# Designing a nanobody against a cyclase

The target is a cyclase, or possibly one domain of it.

Target sequence: MEWTGVRYAEGPSVEVRIWIDAPPQRVWAFASDIARMPERSGELQAVEWLDGAVAPARGACFAGHNEHEAFGEWTTVSHVVECEAPRVFGWAVTDPEHPSATWRFSLRERDGGTELTHWMRMGPARSGVSLAIERMPEKEQKIVFVRMRELELGMSATVEAIKALAESGAESGAGADAVTGADADTVTGSERDA

Starting nanobody (VHH) sequence: EVQLQASGGGLVQAGGSLRLSCAASRSISRFFELGWYRQAPGKQRELVASIYGTFFTEYPDSVKGRFAISRDNAENTVYLQMNSLKPEDTAVYYCNTETYLGEDFWGQGTQVTVSS

Predicted structure:
């Protein structure tokens, strides 16, 4: 990712893509199983379905539990806004009408396997990123760029993990790491006061 | 809280090299900004290198091309490689980190003396 000088209000986005030697339905089983695959990059620790939900479905909610050495611990709530197996699984962080971040896995058949695309957009609602910008407004573009690069690395690790699991042929409860980096972006300053 | 300890200073002839280390008491992997500053006697402290995240570096013109900042997240350590040293580089060197909250943490300095 190269420097572009993008600002928070411009809706900064990150996308990673990988080809997986497995059919889309198999890749879907790992990509949509968000509750079993907390990110191992140091932020997301656990995911729990909420309000009686037990599986991915449009309208289902889940909590993400996060840790970061600088921000401490915080929890986010996300709403599944797209769920069309085996093609798309997407969620909005905080409020689906005014999200603090939006996330998606997109799957398409390609070359006898699956092209898995993982994408996210920051904002437009307040998040941990916008709070950092409020404290250091002169550093906005650097804050956004650093977070985009950090998310790109975490998202790349997630799709690599999904690839490894989908290509292994195993029926696995030890799922691929799922990136819910929106959890880090939706945290307000109140968790840092804790 | 982050405690920072700079080391690796010393006496070196002009044209020589030194590598400074800054050990952190906590993981540095998620810090927004890590930096090196220097202060010569009778002068204000000045920035000599910054690294934002793991990859975006900035240097003032006075050291660009001669100094390189790097980080080792596994060792919780930030480095400053100083090459082609000049007597004007003589100073106490300090490491610094800034969080996403705008909080500054400073280490104790290490003396670098460059003789002609």
């Amino acid at each position: 990712m190269e420097w572009t000088g993008v600002r928070y209000a411009e809706g900064p986005s990150v996308e990673v893509r990988i080809w997986i030697d497995a059919p889309p339905q198999r890749v879907w089983a790992f990509a949509s199983d968000i509750a079993r695959m907390p990110e191992r990059s140091g932020e997301l620790q656990a995911v729990e379905w909420l309000d009686g939900a037990v599986a991915p479905a449009r309208g289902a909610c889940f909590a993400g539990h996060n840790e970061h050495e600088a921000f401490g611990e915080w929890t986010t709530v996300s709403h599944v806004v797209e769920c069309e197996a085996p093609r798309v699984f997407g969620w909005a962080v905080t409020d689906p009408e005014h999200p603090s971040a939006t996330w998606r896995f997109s799957l398409r058949e390609r070359d006898g396997g699956t092209e898995l695309t993982h994408w996210m957009r920051m904002g437009p609602a307040r998040s941990g990123v916008s709070l950092a910008i409020e404290r250091m407004p002169e550093k906005e573009q650097k804050i956004v760029f650093v977070r985009m690069r950090e998310l790109e690395l975490g998202m790349s690790a997630t799709v690599e993990a999904i690839k490894a699991l989908a290509e292994s042929g195993a029926e696995s409860g030890a799922g691929a790491d799922a990136v819910t980096g929106a959890d880090a972006d939706t945290v307000t300053g109140s968790e840092r006061d804790a | 809280e982050v405690q920072l300890q700079a080391s690796g200073g010393g006496l070196v002839q002009a044209g020589g090299s030194l590598r400074l280390s800054c050990a952190a008491s906590r993981s540095i992997s998620r810090f927004f900004e890590l930096g090196w500053y220097r202060q010569a006697p009778g002068k204000q402290r000045e920035l000599v290198a910054s690294i934002y995240g793991t990859f975006f570096t900035e240097y003032p013109d006075s050291v660009k091309g001669r100094f390189a900042i790097s980080r080792d997240n596994a060792e919780n350590t930030v480095y400053l490689q100083m090459n082609s040293l000049k007597p004007e580089d003589t100073a106490v060197y300090y490491c610094n980190t800034e969080t996403y909250l705008g909080e500054d943490f400073w280490g104790q300095g290490t003396q670098v003396t460059v003789s002609s």

The target's site is largely helical, running from Leu131 to Leu153, with additions from Trp3, Glu69, Ala70 and Phe71. It mixes nonpolar side chains with charged ones such as Lys139 and Lys142.

Residues are numbered sequentially along each chain, not by an antibody scheme, and mutations are always in the binder. Every structure and change in binding here comes from calculation, not experiment. Each candidate is built on the current lead, initially the starting design, and compared with it.

## 1. Candidate F32Y + Y100R

What does F32Y + Y100R do?

Prediction: Binding is greatly reduced. In the current lead, Phe32 of CDR1 lies against the target's Met136, Lys139, Lys142, Ile143 and Val146. Tyr100 of CDR3 meets the target's Phe71, Ala132 and Arg147 and hydrogen-bonds to Glu150. The candidate cannot be placed reliably; added polarity may suit these partly nonpolar surroundings poorly.

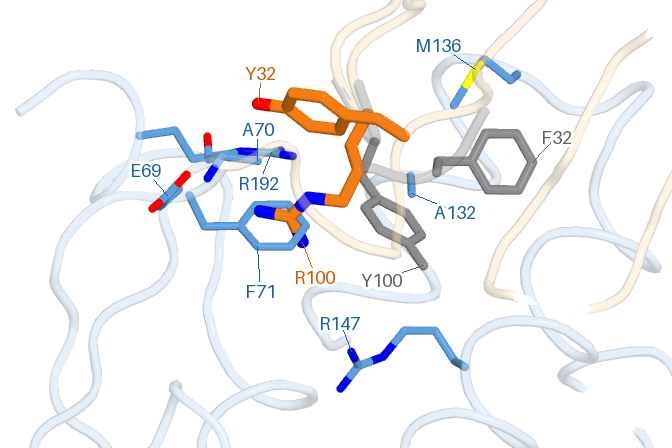
Y100R + F32Y overlaid on the earlier pose near the target's Phe71, Met136 and Arg147, with old side chains gray, new ones orange and target residues blue. Here and below, any dashes link polar atoms that lie close in one sampled model; the text counts only contacts that most of the models share.

## 2. Candidate F32D + F56I

How does F32D + F56I fare?

Prediction: The calculation strongly disfavors it. Phe56 of CDR2 had rested against the target's Trp3, Lys142 and Phe145, but no dependable complex now emerges. Burying Asp32 beside the target's Ile143 and Val146 could be costly.

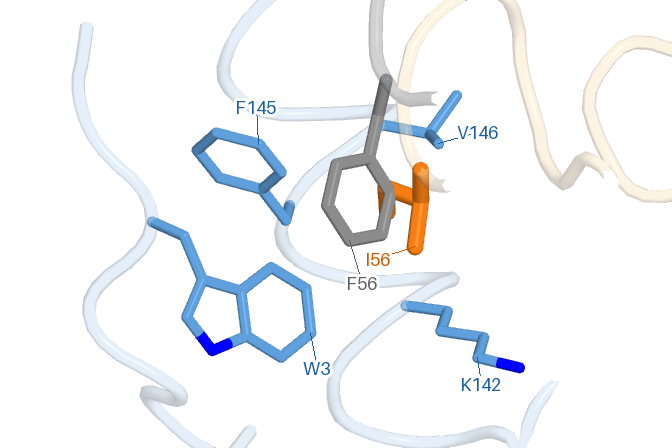
F56I beside the target's Trp3, Lys142 and Phe145.

## 3. Candidate Y52N + Y100W

What follows from Y52N + Y100W?

Prediction: Binding is improved, and this becomes the current lead. Trp100 gives up the hydrogen bond to the target's Glu150 but keeps Phe71 and reaches Val146, a surface that plausibly suits a larger ring. In CDR2, Asn52 meets the target's Val146, where tyrosine met Lys142. The binder's Thr54 gains hydrogen bonding to the target's Arg149, while Phe55 loses contact there. Neither mutation can be credited alone.

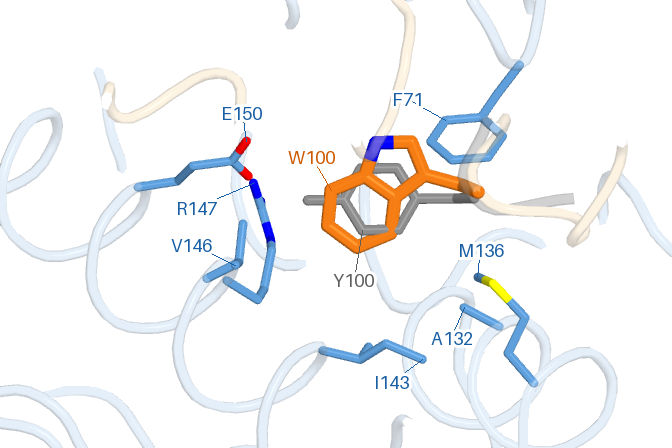
Y100W among the target's Phe71, Val146, Arg147 and Glu150.

## 4. Candidate F32L + T54E + E58Y

What is the effect of F32L + T54E + E58Y?

Prediction: Binding is sharply reduced, with no trustworthy pose. Glu58 of CDR2 had formed a salt bridge with the target's Lys142, which tyrosine cannot do. T54E replaces a hydrogen-bond partner of the target's Arg149 and puts negative charge near Glu150. Either could matter, as could shrinking residue 32.

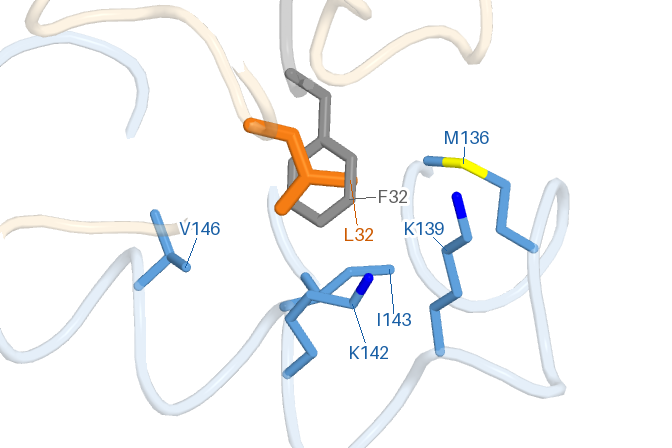
F32L near the target's Lys142, Ile143 and Val146.

## 5. Candidate F32V + E98L

How does F32V + E98L compare?

Prediction: It is heavily disfavored, and its placement is uncertain. Valine may be too short to cover the target's Ile143 and Val146 as Phe32 does. In CDR3, Leu98 cannot keep glutamate's salt bridge to the target's Lys139.

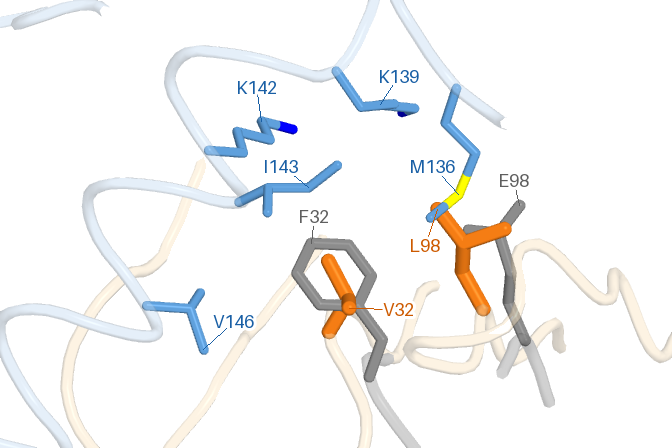
F32V + E98L near the target's Met136, Lys139 and Ile143.

## 6. Candidate E98R + L101F

What happens with E98R + L101F?

Prediction: The calculation favors the pair, making it the current lead. In CDR3, Leu101 touched the target's Leu131; Phe101 meets Phe71, perhaps benefiting from ring-to-ring packing. Arg98 stays against the target's Met136 but trades the Lys139 salt bridge for a nearby like charge, which does not explain a gain. Elsewhere, the binder's Thr54 lets go of the target's Arg149, and Phe55 returns to it.

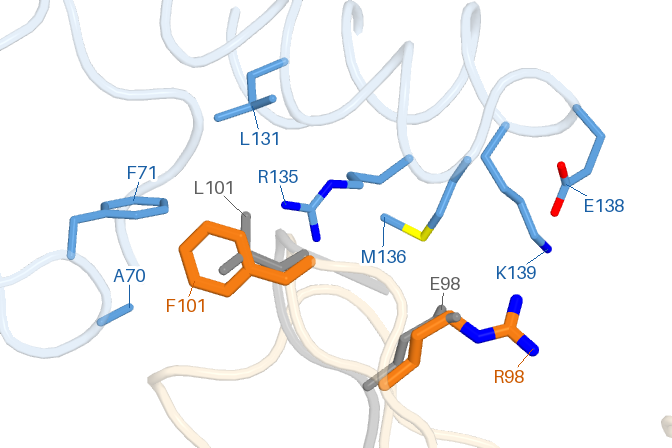
L101F + E98R near the target's Phe71, Leu131, Met136 and Lys139.

## 7. Candidate F32L + N52Y + T54G

Where does F32L + N52Y + T54G lead?

Prediction: Binding is improved, and these mutations join the current lead. Leu32 covers less than phenylalanine but retains the target's Ile143 and Val146. Restored Tyr52 hydrogen-bonds to the target's Lys139 and leans on Lys142, where Asn52 had been hydrogen-bonded. Residue 54 has no lasting contact before or after, but glycine's flexibility may help neighboring Phe55 reach the target's Val146 and Leu153. Leu32 is evidently acceptable here, which shifts suspicion in candidate 4 toward T54E or E58Y.

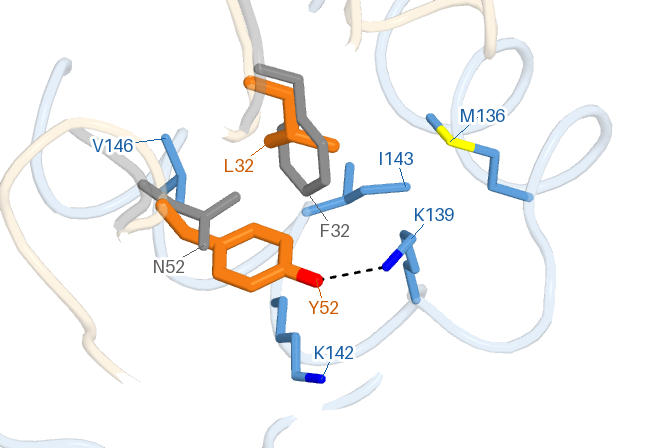
F32L + N52Y near the target's Lys139, Lys142, Ile143 and Val146.

## 8. Candidate S29Y + F56I

What does S29Y + F56I change?

Prediction: Binding is essentially unchanged, so the current lead stays. In CDR1, Tyr29 rests against the target's Glu69 in place of serine's hydrogen bond. Ile56 keeps the target's Trp3, Lys142 and Phe145, suggesting that a ring is optional there and that F32D was the larger problem in candidate 2.

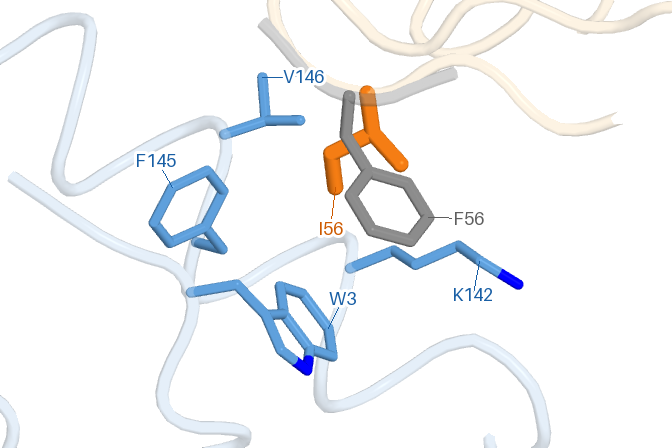
F56I beside the target's Trp3, Lys142 and Phe145.

## 9. Candidate L32I + E33P

How is L32I + E33P received?

Prediction: The calculation strongly disfavors it and gives no reliable pose. Proline removes the salt bridge between Glu33 and the target's Lys139 and may distort CDR1. Isoleucine's different branching could also alter the fit against the target's Ile143 and Val146.

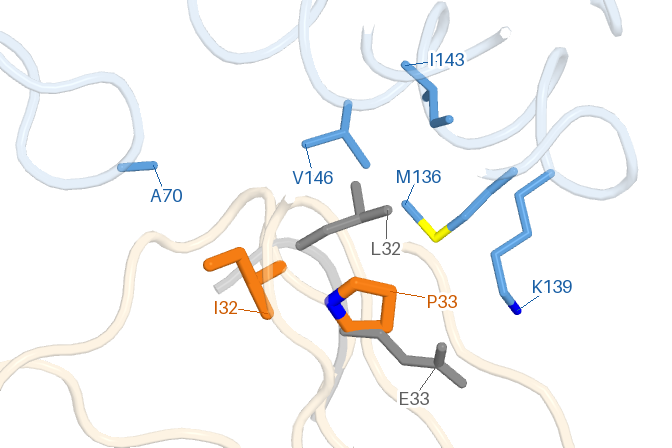
L32I + E33P overlaid on the earlier pose near the target's Lys139, Ile143 and Val146.

## 10. Candidate F55G + F56L + F101L

What comes of F55G + F56L + F101L?

Prediction: Binding is reduced. Phe55 had covered the target's Val146, Arg149, Glu150 and Leu153; glycine holds none of them. Leu56 loses the target's Phe145, and Leu101 leaves Phe71 and Leu131, only grazing Arg135 and Met136. Thinner nonpolar packing is a plausible cause.

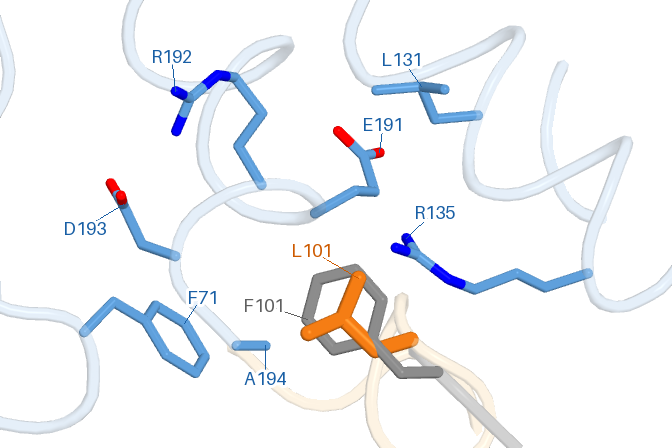
F101L near the target's Phe71, Leu131 and Arg135.

## 11. Candidate E33W + F56Y

How does E33W + F56Y perform?

Prediction: Binding is greatly reduced. Trp33 forfeits the salt bridge to the target's Lys139 and finds no stable replacement. Tyr56 keeps the target's Trp3 and Phe145 but loses Lys142. Together with candidate 9, this suggests that Glu33 matters, though neither isolates it.

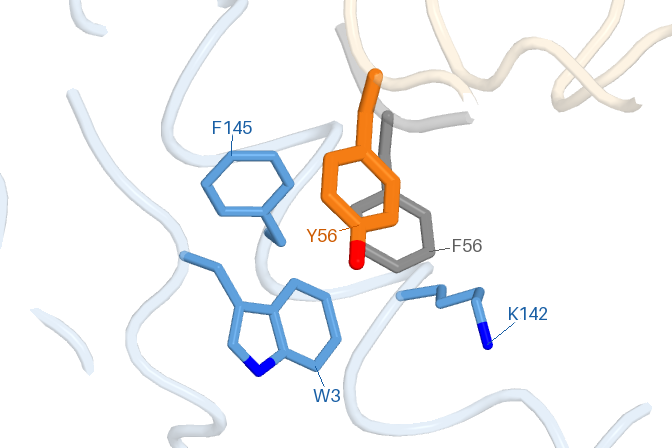
F56Y beside the target's Trp3, Lys142 and Phe145.

## 12. Candidate R30M + F55S

What results from R30M + F55S?

Prediction: The calculation sees little difference, and the current lead remains. In CDR1, Met30 keeps arginine's contact with the target's Glu69 but not Ala70. Ser55 merely brushes the target's Arg149. The contacts do not explain why so much lost packing costs so little, but Phe55 appears replaceable.

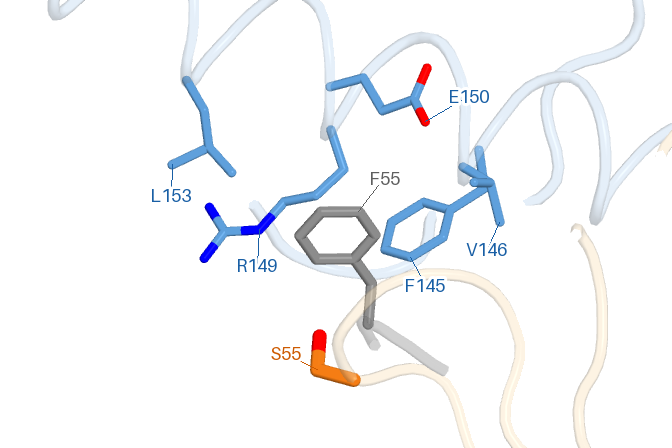
F55S near the target's Val146, Arg149 and Leu153.

## 13. Candidate Y52R + G102T

What is the outcome of Y52R + G102T?

Prediction: It is strongly disfavored, with no credible placement. Arg52 would bring positive charge to the target's Lys139 and Lys142, tyrosine's former partners. Gly102 of CDR3 only skimmed the target's Met136, and threonine might crowd or stiffen the loop.

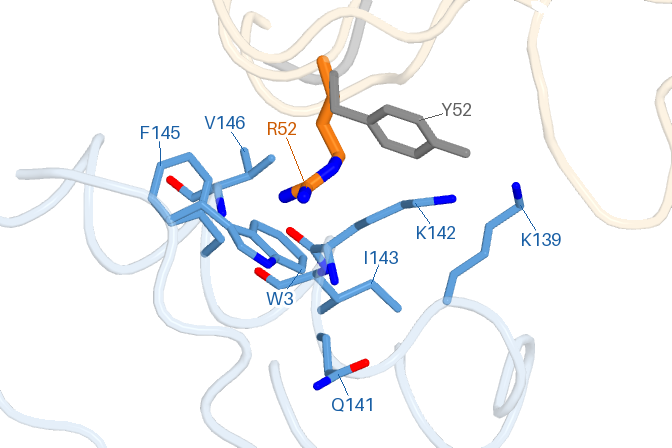
Y52R overlaid on the earlier pose near the target's Lys139 and Lys142.

## 14. Candidate R30K + G53D + F101V

How does R30K + G53D + F101V turn out?

Prediction: Binding is much reduced. Lys30 keeps only the target's Glu69. In CDR2, Asp53 gains a salt bridge to the target's Arg149 and presses against Val146, which glycine scarcely reached; Phe55 loses Val146 and Leu153. Val101 exchanges the target's Phe71 and Leu131 for Arg135. The new salt bridge apparently cannot offset the lost packing.

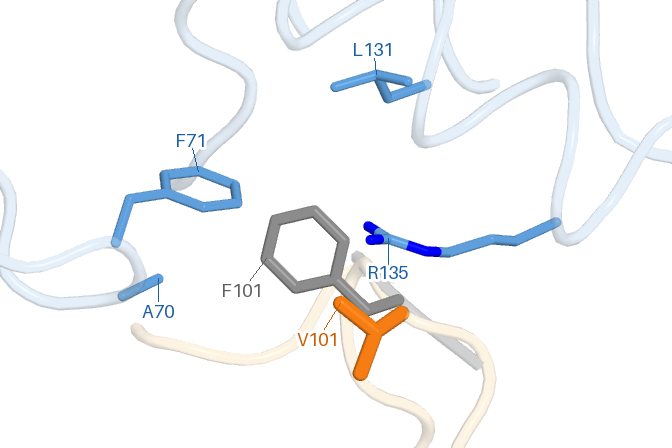
F101V near the target's Phe71, Leu131 and Arg135.

## 15. Candidate F55G + R98E

What does F55G + R98E bring?

Prediction: The calculation disfavors it by a wide margin. Glu98 regains its salt bridge to the target's Lys139, but the binder's Tyr52 loses its hydrogen bond to that lysine. Gly55 again makes no lasting contact. Since Ser55 was tolerated, glycine's flexibility or the loss of Arg98 may matter more than the missing ring.

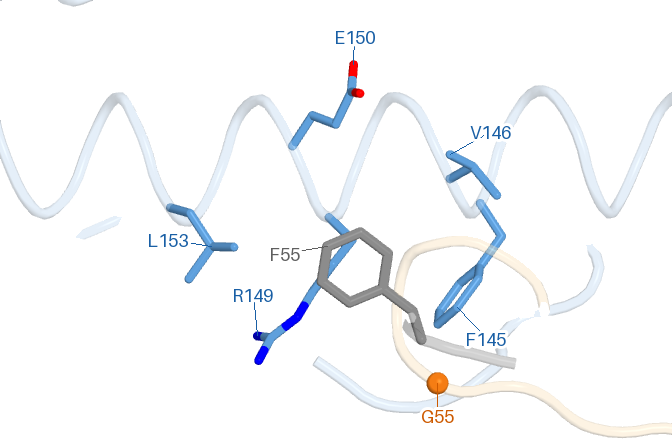
F55G near the target's Val146, Arg149, Glu150 and Leu153.

## The resulting design

Candidate 7 is the best overall, with a confidently modelled interface and predicted binding far better than the start. It carries F32L + T54G + E98R + Y100W + L101F, with Tyr52 restored.

Final sequence: EVQLQASGGGLVQAGGSLRLSCAASRSISRFLELGWYRQAPGKQRELVASIYGGFFTEYPDSVKGRFAISRDNAENTVYLQMNSLKPEDTAVYYCNTRTWFGEDFWGQGTQVTVSS

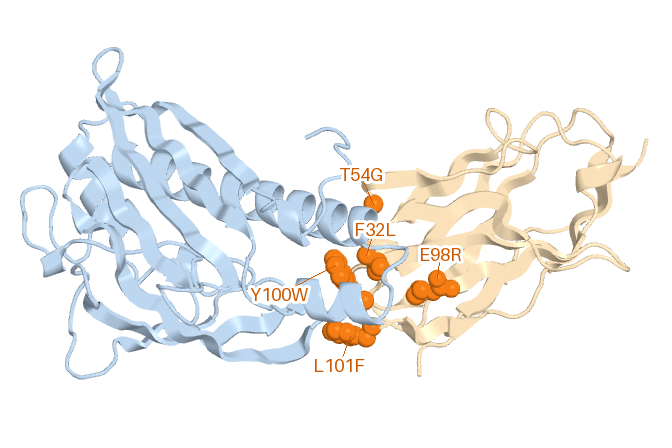
The final complex, with the target pale blue, the binder pale orange and side chains that differ from the start as orange spheres.

## What this target wants

Because mutations always came in groups, preferences at single positions are inferences. The predictions favor large aromatic residues in CDR3: Trp100 against the target's Phe71, Ile143 and Val146, and Phe101 against Phe71 and Leu131. They favor leucine or phenylalanine at binder position 32, over the target's Ile143 and Val146, and a nonpolar residue at 56, against Trp3 and Phe145.

Around the target's Lys139 and Lys142, the favored design keeps Glu33 and Glu58 for salt bridges and Tyr52 for hydrogen bonding. It also has Arg98 beside the target's Met136, despite the nearby like charge, and a flexible Gly54. Binder positions 29, 30 and 55 allow some variation.

The predictions disfavor candidates that replace Glu33 or Glu58, put a polar or beta-branched residue at 32, put arginine at 52 or 100, shrink Phe101, or put glycine at 55. An extra salt bridge is no guarantee of better predicted binding.